# Fitting a minibinder to PrtN, swap by swap

The surface this binder covers on PrtN, the pyocin activator protein from Pseudoalteromonas, is a patch of helices with loops along its edges. It combines hydrophobic side chains with charged and polar ones, and a helical minibinder of 91 residues lies across it.

Target sequence: MTTLNLSIPAPILTFEAYAQLTGEKTRDIINAVAVGKLPVYIPPHPPTQNTARVKKYINVLAIYIAAAESANIELNIA

Starting binder: SESEFYVEVLELSDELIEEIKKHLSDEAVKEMLRRLEEAKRRGDLERIVEIFSEYFPEDIVEKLRKSSDDALSLIVVIVIEELRERVEKLS

The predicted pose of the binder on its target:
């Protein structure tokens, strides 16, 4: 078993910030979210609020965890 | 639905981009970019819609006026990215 210690700047990012981080266009990030290719974080909101109107973020932590699992790597997040 | 929201954002953004490609000169693109970047920096969504109304047909502008703040925020980012790309190719 391989353990990787990783320090990440943020567990979530706005779509624009994530696009800048990856070097992709924000339009392409939005499209990936729309078709379900990227995990999103939905902040706490009233249970009666339509989630389509809640601002969403890229769940960067989920991306790291999924990548580590596929590589059979145990992550330590500092 | 959530996917419908983002699809609508992308579709309206594509309408704007198509209008830019068909009708705006390089000088108009440079001017719109400078104006939109300033308004975006200030978070001034009313100003952003006002700027869009100067360049786009009223039927598109009405769709923008009916858009939520979250939708407008994404649309302006998409449009700015397209304008920057075109300006970059001029230099």
């Amino acid at each position: 078993m391989t353990t990787l210690n990783l320090s990440i700047p943020a567990p979530i990012l706005t779509f624009e910030a994530y696009a800048q981080l990856t070097g992709e266009k924000t339009r392409d990030i939005i499209n990936a979210v729309a078709v379900g290719k990227l995990p999103v974080y939905i902040p706490p909101h009233p249970p009666t609020q339509n989630t389509a109107r809640v601002k969403k973020y890229i769940n960067v932590l989920a991306i790291y965890i999924a990548a580590a699992e596929s590589a059979n790597i145990e992550l330590n997040i500092a | 639905s959530e996917s419908e929201f983002y699809v609508e954002v992308l579709e309206l953004s594509d309408e704007l981009i198509e209008e830019i490609k068909k009708h705006l000169s390089d000088e108009a693109v440079k001017e719109m970019l400078r104006r939109l970047e300033e308004a975006k920096r200030r978070g001034d969504l009313e100003r952003i819609v006002e700027i869009f109304s100067e360049y786009f047909p009223e039927d598109i502008v009405e769709k923008l006026r009916k858009s939520s703040d979250d939708a407008l925020s994404l649309i302006v980012v998409i449009v700015i990215e397209e304008l920057r790309e075109r300006v970059e190719k001029l230099s």

All structures and binding effects here are computed estimates, and none has been tested at the bench. Each mutant is compared with the working design, meaning the best one so far. Swaps are always in the binder, whose first and fifth helices provide most of the starting interface.

## E81R

What happens when E81, in the binder's fifth helix, reverses its charge to become arginine?

Prediction: The mutant comes out far behind. The glutamate lies against target K25 and T26 and hydrogen bonds to both the side chain and backbone of T26. Arginine keeps only the K25 contact, placing like charges together. New contacts from binder F5 and L74 apparently cannot compensate.

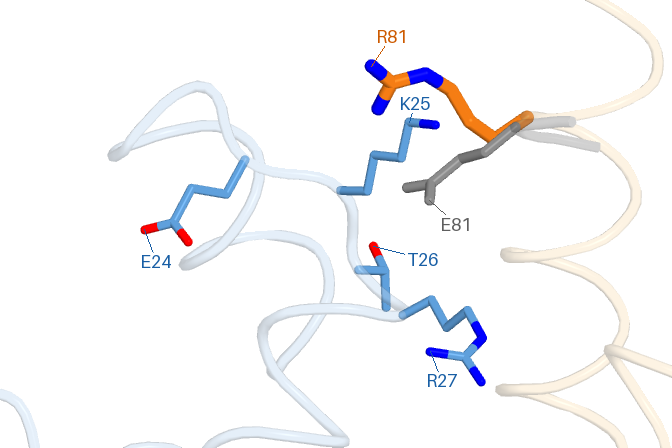
E81R near target K25, T26 and R27, with the old side chain gray, the new one orange and target residues blue. In every panel, a dashed line is a polar contact in that particular model; the text follows the consensus of the predictions, so the two can differ.

## I78M

How does flexible methionine compare with branched isoleucine at position 78 of the same helix?

Prediction: The two come out about level. Both rest against target R27 and I30, so either hydrophobic shape seems acceptable. The starting sequence remains the working design.

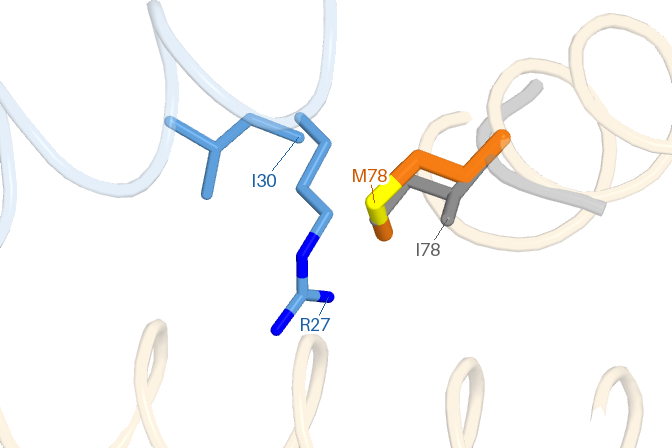
I78M beside target R27 and I30.

## I78V

And if I78 is shortened by one carbon to valine?

Prediction: This mutant comes out ahead and becomes the working design. Valine still touches target R27 but no longer reaches I30, while binder L74 gains a contact with target F15. The smaller side chain may let the helix settle more favorably against the hydrophobic patch.

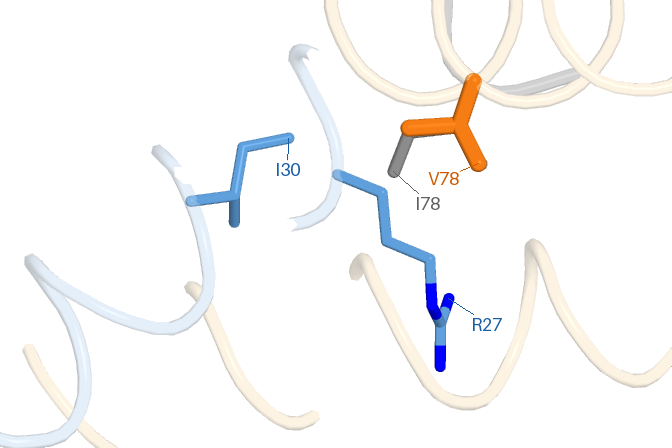
I78V with target R27 and I30.

## V77I

What does an extra carbon do next door, where V77 becomes isoleucine?

Prediction: Little changes, and V77 stays. Isoleucine meets target E16 and T26 just as valine does. Elsewhere, binder E2 gains a hydrogen bond to target T51 and binder L74 loses touch with target F15, shifts that may offset each other.

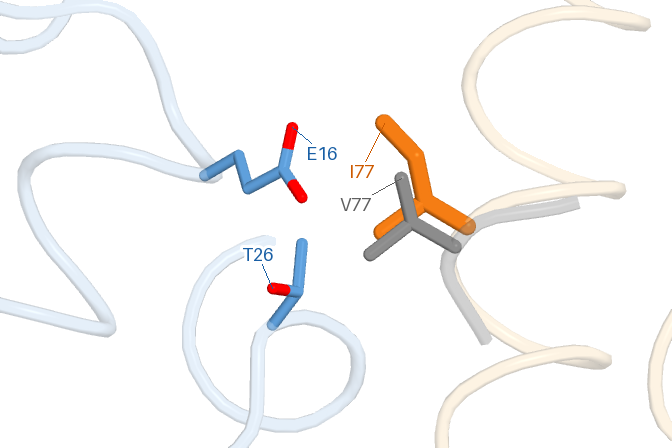
V77I next to target E16 and T26.

## K21R

Does it matter whether position 21, in the first helix, holds lysine or arginine?

Prediction: The mutant draws roughly even, so K21 is kept. The swap preserves the positive charge, and neither side chain makes a lasting contact with PrtN.

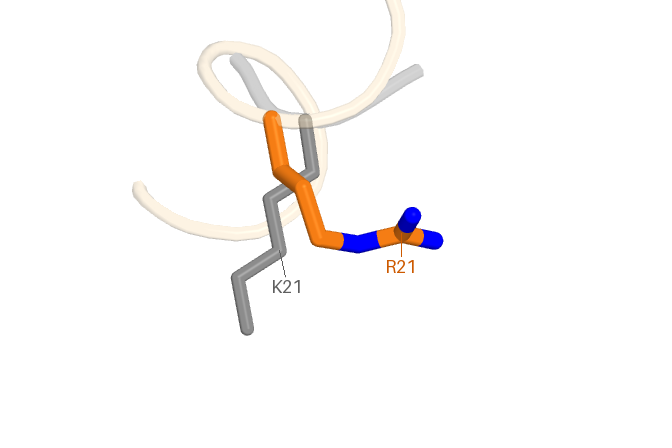
K21R, with no target residue near enough to show.

## E81L

Back in the fifth helix, what comes of replacing E81 with hydrophobic leucine?

Prediction: It falls far behind the working design. No reliable bound arrangement emerges, so leucine's contacts cannot be described. Its side chain cannot form the hydrogen bonds that glutamate makes with target T26, a plausible reason for the drop.

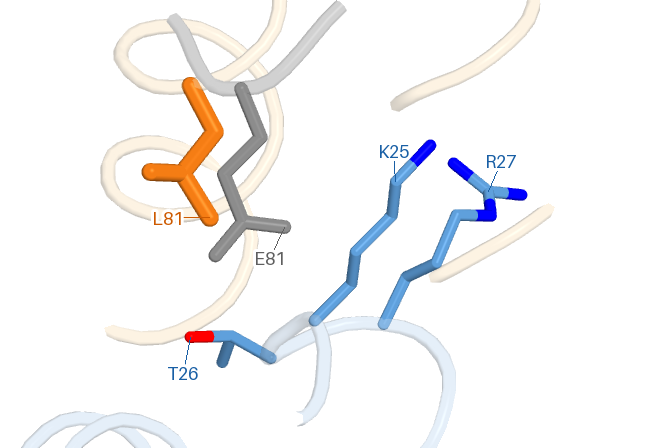
E81L in the vicinity of target K25, T26 and R27.

## S73E

What follows when S73, also in the fifth helix, becomes a negatively charged glutamate?

Prediction: The result is essentially a tie, and serine stays. Serine has no consistent partner on the target, whereas glutamate forms a salt bridge with the loop residue K55. Exposed charge pairs compete with water, which may be why this one adds so little.

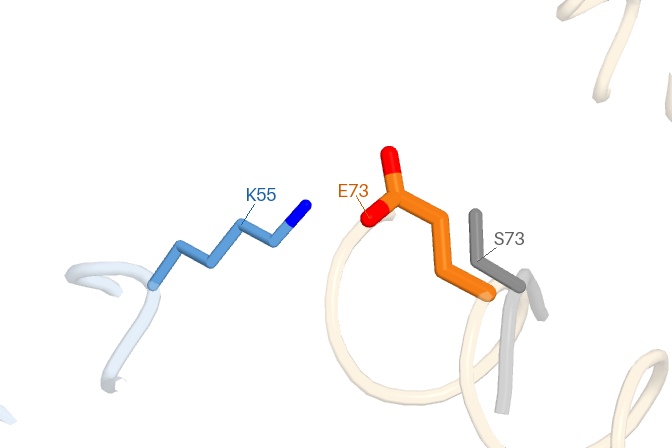
E73 and the serine it replaces, beside target K55.

## Y6R

How does the first helix respond when aromatic Y6 becomes arginine?

Prediction: The mutant comes out behind. Tyrosine spans target F15, I30, V33 and A34, while arginine touches only A34. Binder F5 and V9 pick up parts of the vacated patch, and binder E2 loses target K56. A flexible, charged side chain appears to be a poor cover for this nonpolar surface.

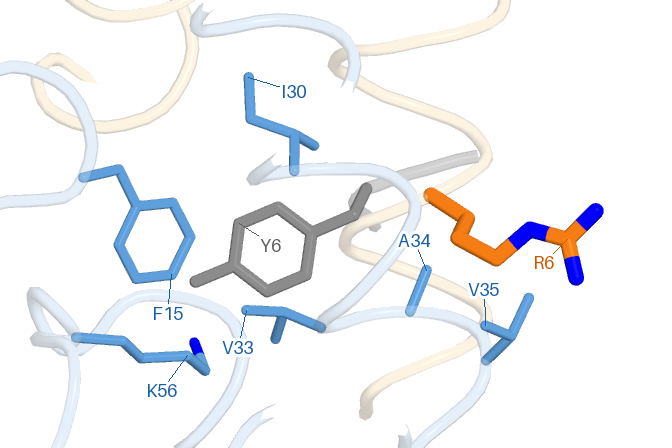
Y6R among target F15, I30, V33 and A34.

## L10Q

One turn along the helix, what is the effect of trading L10 for polar glutamine?

Prediction: The working design stays ahead. Leucine lies against target R27, I30 and N31. Glutamine hydrogen bonds to N31 but leaves the other two, and binder Y6 also loses I30. The lost hydrophobic packing probably outweighs both the hydrogen bond and the new contacts made by binder F5 and V9.

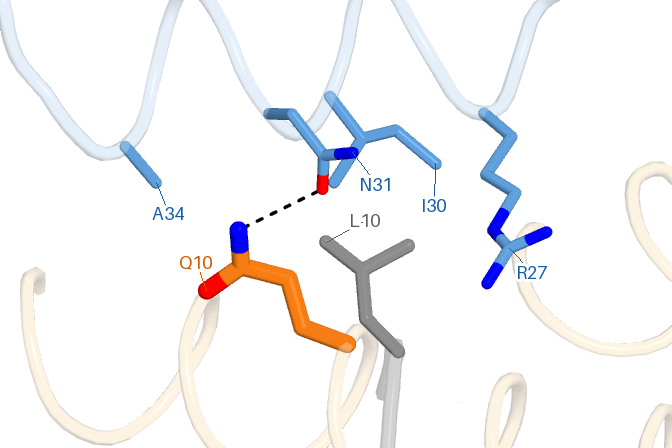
L10Q facing target R27, I30, N31 and A34.

## F5Y

What does a hydroxyl on the ring of F5, early in the first helix, do?

Prediction: Tyrosine comes out ahead, and F5Y joins I78V in the working design. Phenylalanine rests against target R53, while tyrosine only grazes A52 in this model. A more polar ring might suit the edge of the interface, but the contacts do not explain the gain.

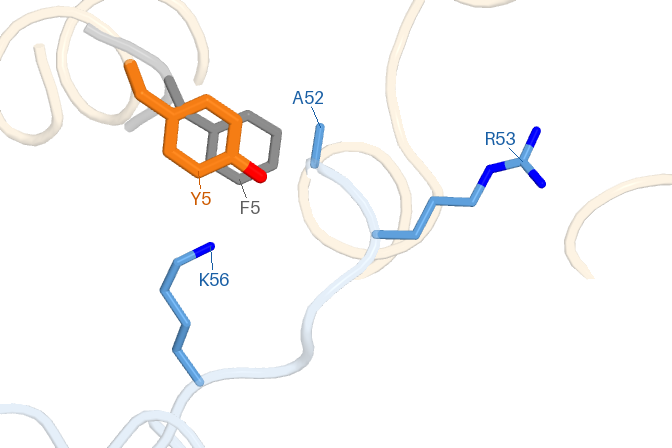
F5Y alongside target A52, R53 and K56.

## I51V

What about trimming I51, in the third helix, to valine?

Prediction: There is no clear difference, and I51 remains. Neither residue is in steady contact with the target, and the binder's fold seems to tolerate the missing carbon.

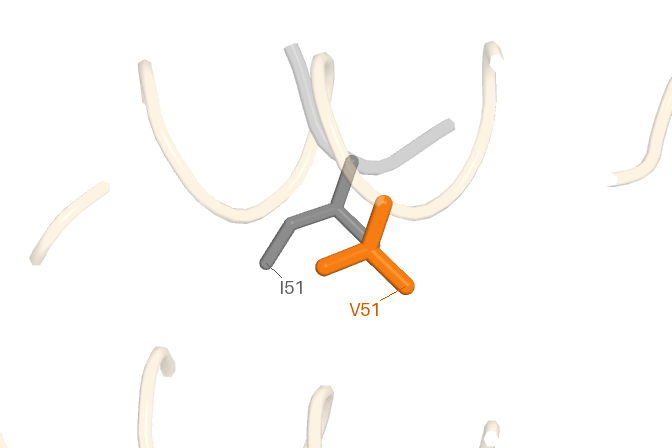
I51V, with no target residue within drawing range.

## Y6L

How does leucine, hydrophobic but not aromatic, fare in place of Y6?

Prediction: This mutant lands behind. Leucine reaches the same target residues as tyrosine: F15, I30, V33 and A34. However, binder S3 exchanges its hydrogen bond to the backbone of target A34 for a simple contact. Taken with Y6R, this suggests that the broad ring fits the patch in a way neither replacement matches.

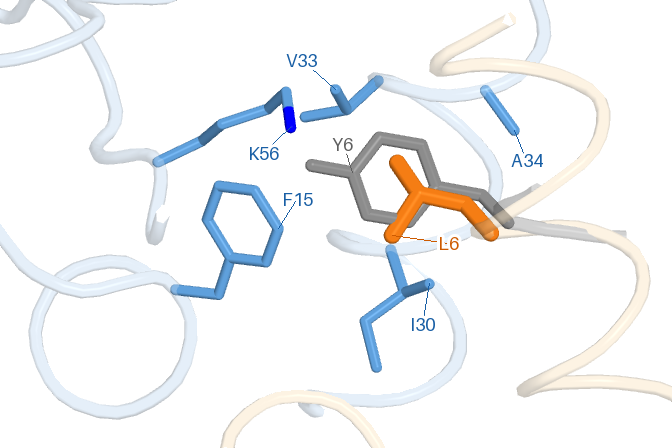
Y6L against target F15, I30, V33 and A34.

## L74K

What happens when L74, in the fifth helix, becomes a positively charged lysine?

Prediction: It comes out about even, and leucine is retained. Lysine preserves the contacts with target F15 and I30, presumably through its hydrocarbon stem, and hydrogen bonds to the backbone of target K56. Binder Y5, Y6 and D70 also engage K56. These additions may just balance the cost of bringing a charge near the hydrophobic patch.

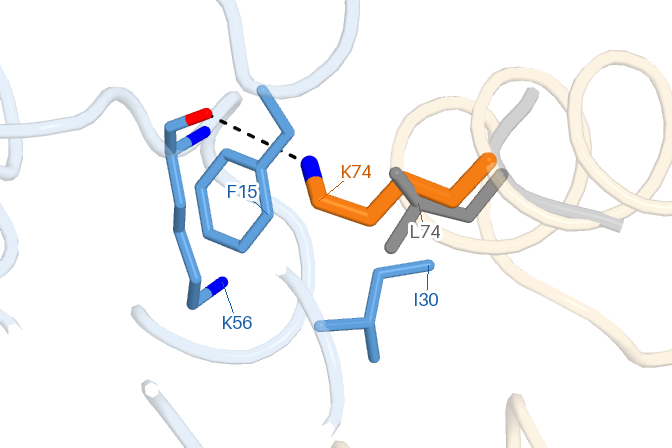
L74K with target F15, I30 and K56.

## E81T

How does threonine, short but able to hydrogen bond, do at position 81?

Prediction: It comes out behind glutamate. The hydrogen bonds to target T26 disappear, and threonine finds no stable contact with PrtN. With arginine and leucine also trailing, the position seems to need glutamate's combination of reach and hydrogen bond acceptors.

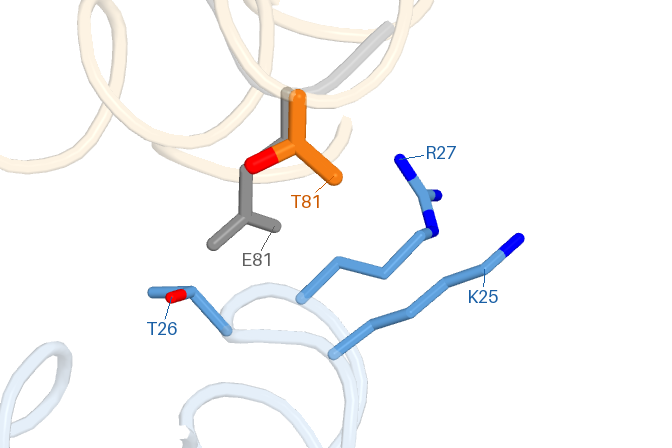
E81T near target K25, T26 and R27.

## L10M/D69N

What results from pairing L10M in the first helix with D69N in the fifth?

Prediction: The double mutant runs level with the working design, and neither swap is adopted. Methionine holds on to target R27 and I30, though it loses N31. Position 69 has no regular target partner before or after. This fits a preference for hydrophobic residues at position 10, although the two effects cannot be separated.

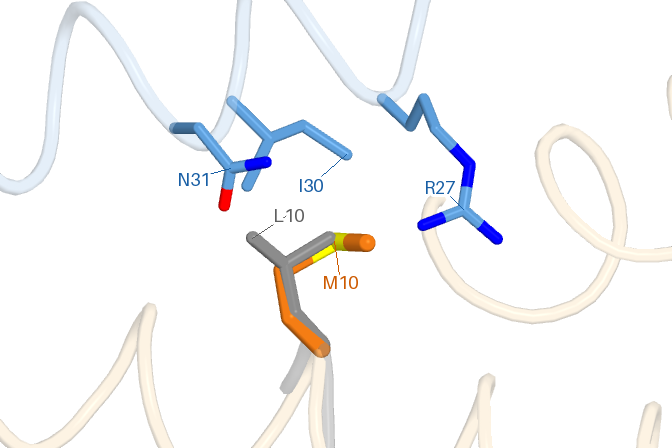
The L10M swap beside target R27, I30 and N31.

## S68I

What does a bulky isoleucine do in place of S68, in the loop before the fifth helix?

Prediction: The standing is about unchanged, so S68 stays. Serine only brushes target R53, and isoleucine makes fuller contact with it. Extra packing against this flexible, charged loop residue seems to be worth little.

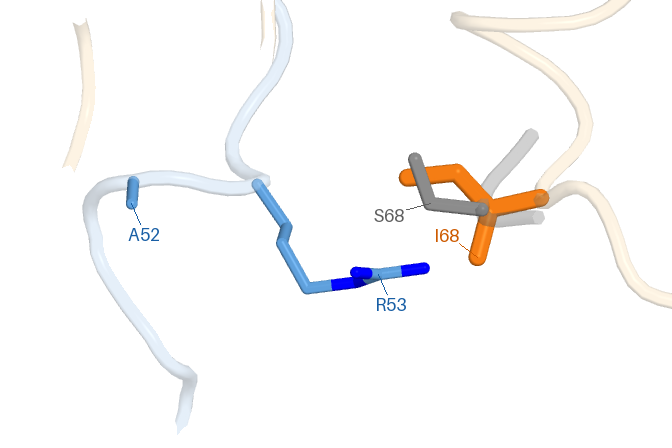
S68I next to target A52 and R53.

## V9I/E85D

How does the binder fare with V9 enlarged to isoleucine in the first helix and E85 shortened to aspartate in the fifth?

Prediction: The pair comes out ahead, and both swaps are carried forward. Position 9 has no persistent target contact as either residue, and aspartate keeps glutamate's salt bridge with target K25. A new salt bridge appears between binder E8 and target R53. It may contribute, but neither swap is tested alone, so the credit cannot be assigned.

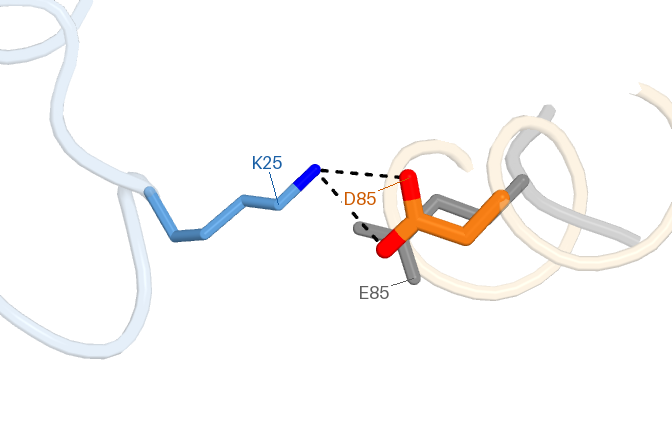
The E85D swap with target K25.

## The resulting design

The best design overall is F5Y/V9I/I78V/E85D. It comes out far ahead of the start in the prediction, and its interface is modeled with confidence. In that model, binder Y5 rests against target R53.

Final binder: SESEYYVEILELSDELIEEIKKHLSDEAVKEMLRRLEEAKRRGDLERIVEIFSEYFPEDIVEKLRKSSDDALSLIVVVVIEELRDRVEKLS

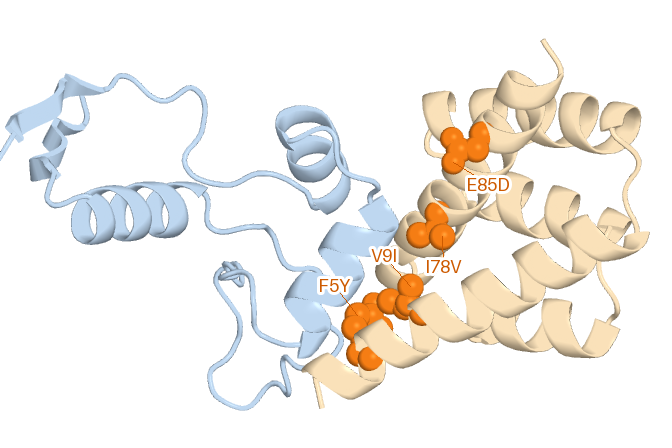
The whole final complex, with the target pale blue, the binder pale orange and the side chains that differ from the start as orange spheres.

## What PrtN wants from a binder

The predictions favor nonpolar cover for the target patch formed by F15, I30, V33 and A34. Tyrosine at binder position 6 does better than arginine or leucine. Position 10 appears to need a hydrophobic side chain that reaches target R27 and I30, so polar glutamine is best avoided there. Position 74 is more forgiving, accepting lysine as well as leucine.

On the fifth helix, the strongest predicted preference is for E81, which hydrogen bonds to the side chain and backbone of target T26. Reversing its charge, making it hydrophobic or shortening it to threonine all set the design back. Nearby, valine is favored at position 78, while valine or isoleucine serves at 77.

Around the rim, the favored model has tyrosine at position 5 and pairs opposite charges: binder E8 with target R53, D14 with R27, K40 with E16 and D85 with K25. Their individual worth is untested, and extra contacts to the target's loop from positions 68 and 73 bring no clear benefit. The predictions favor preserving the hydrophobic center and the hydrogen bonds to target T26, then making small, chemically conservative swaps around them.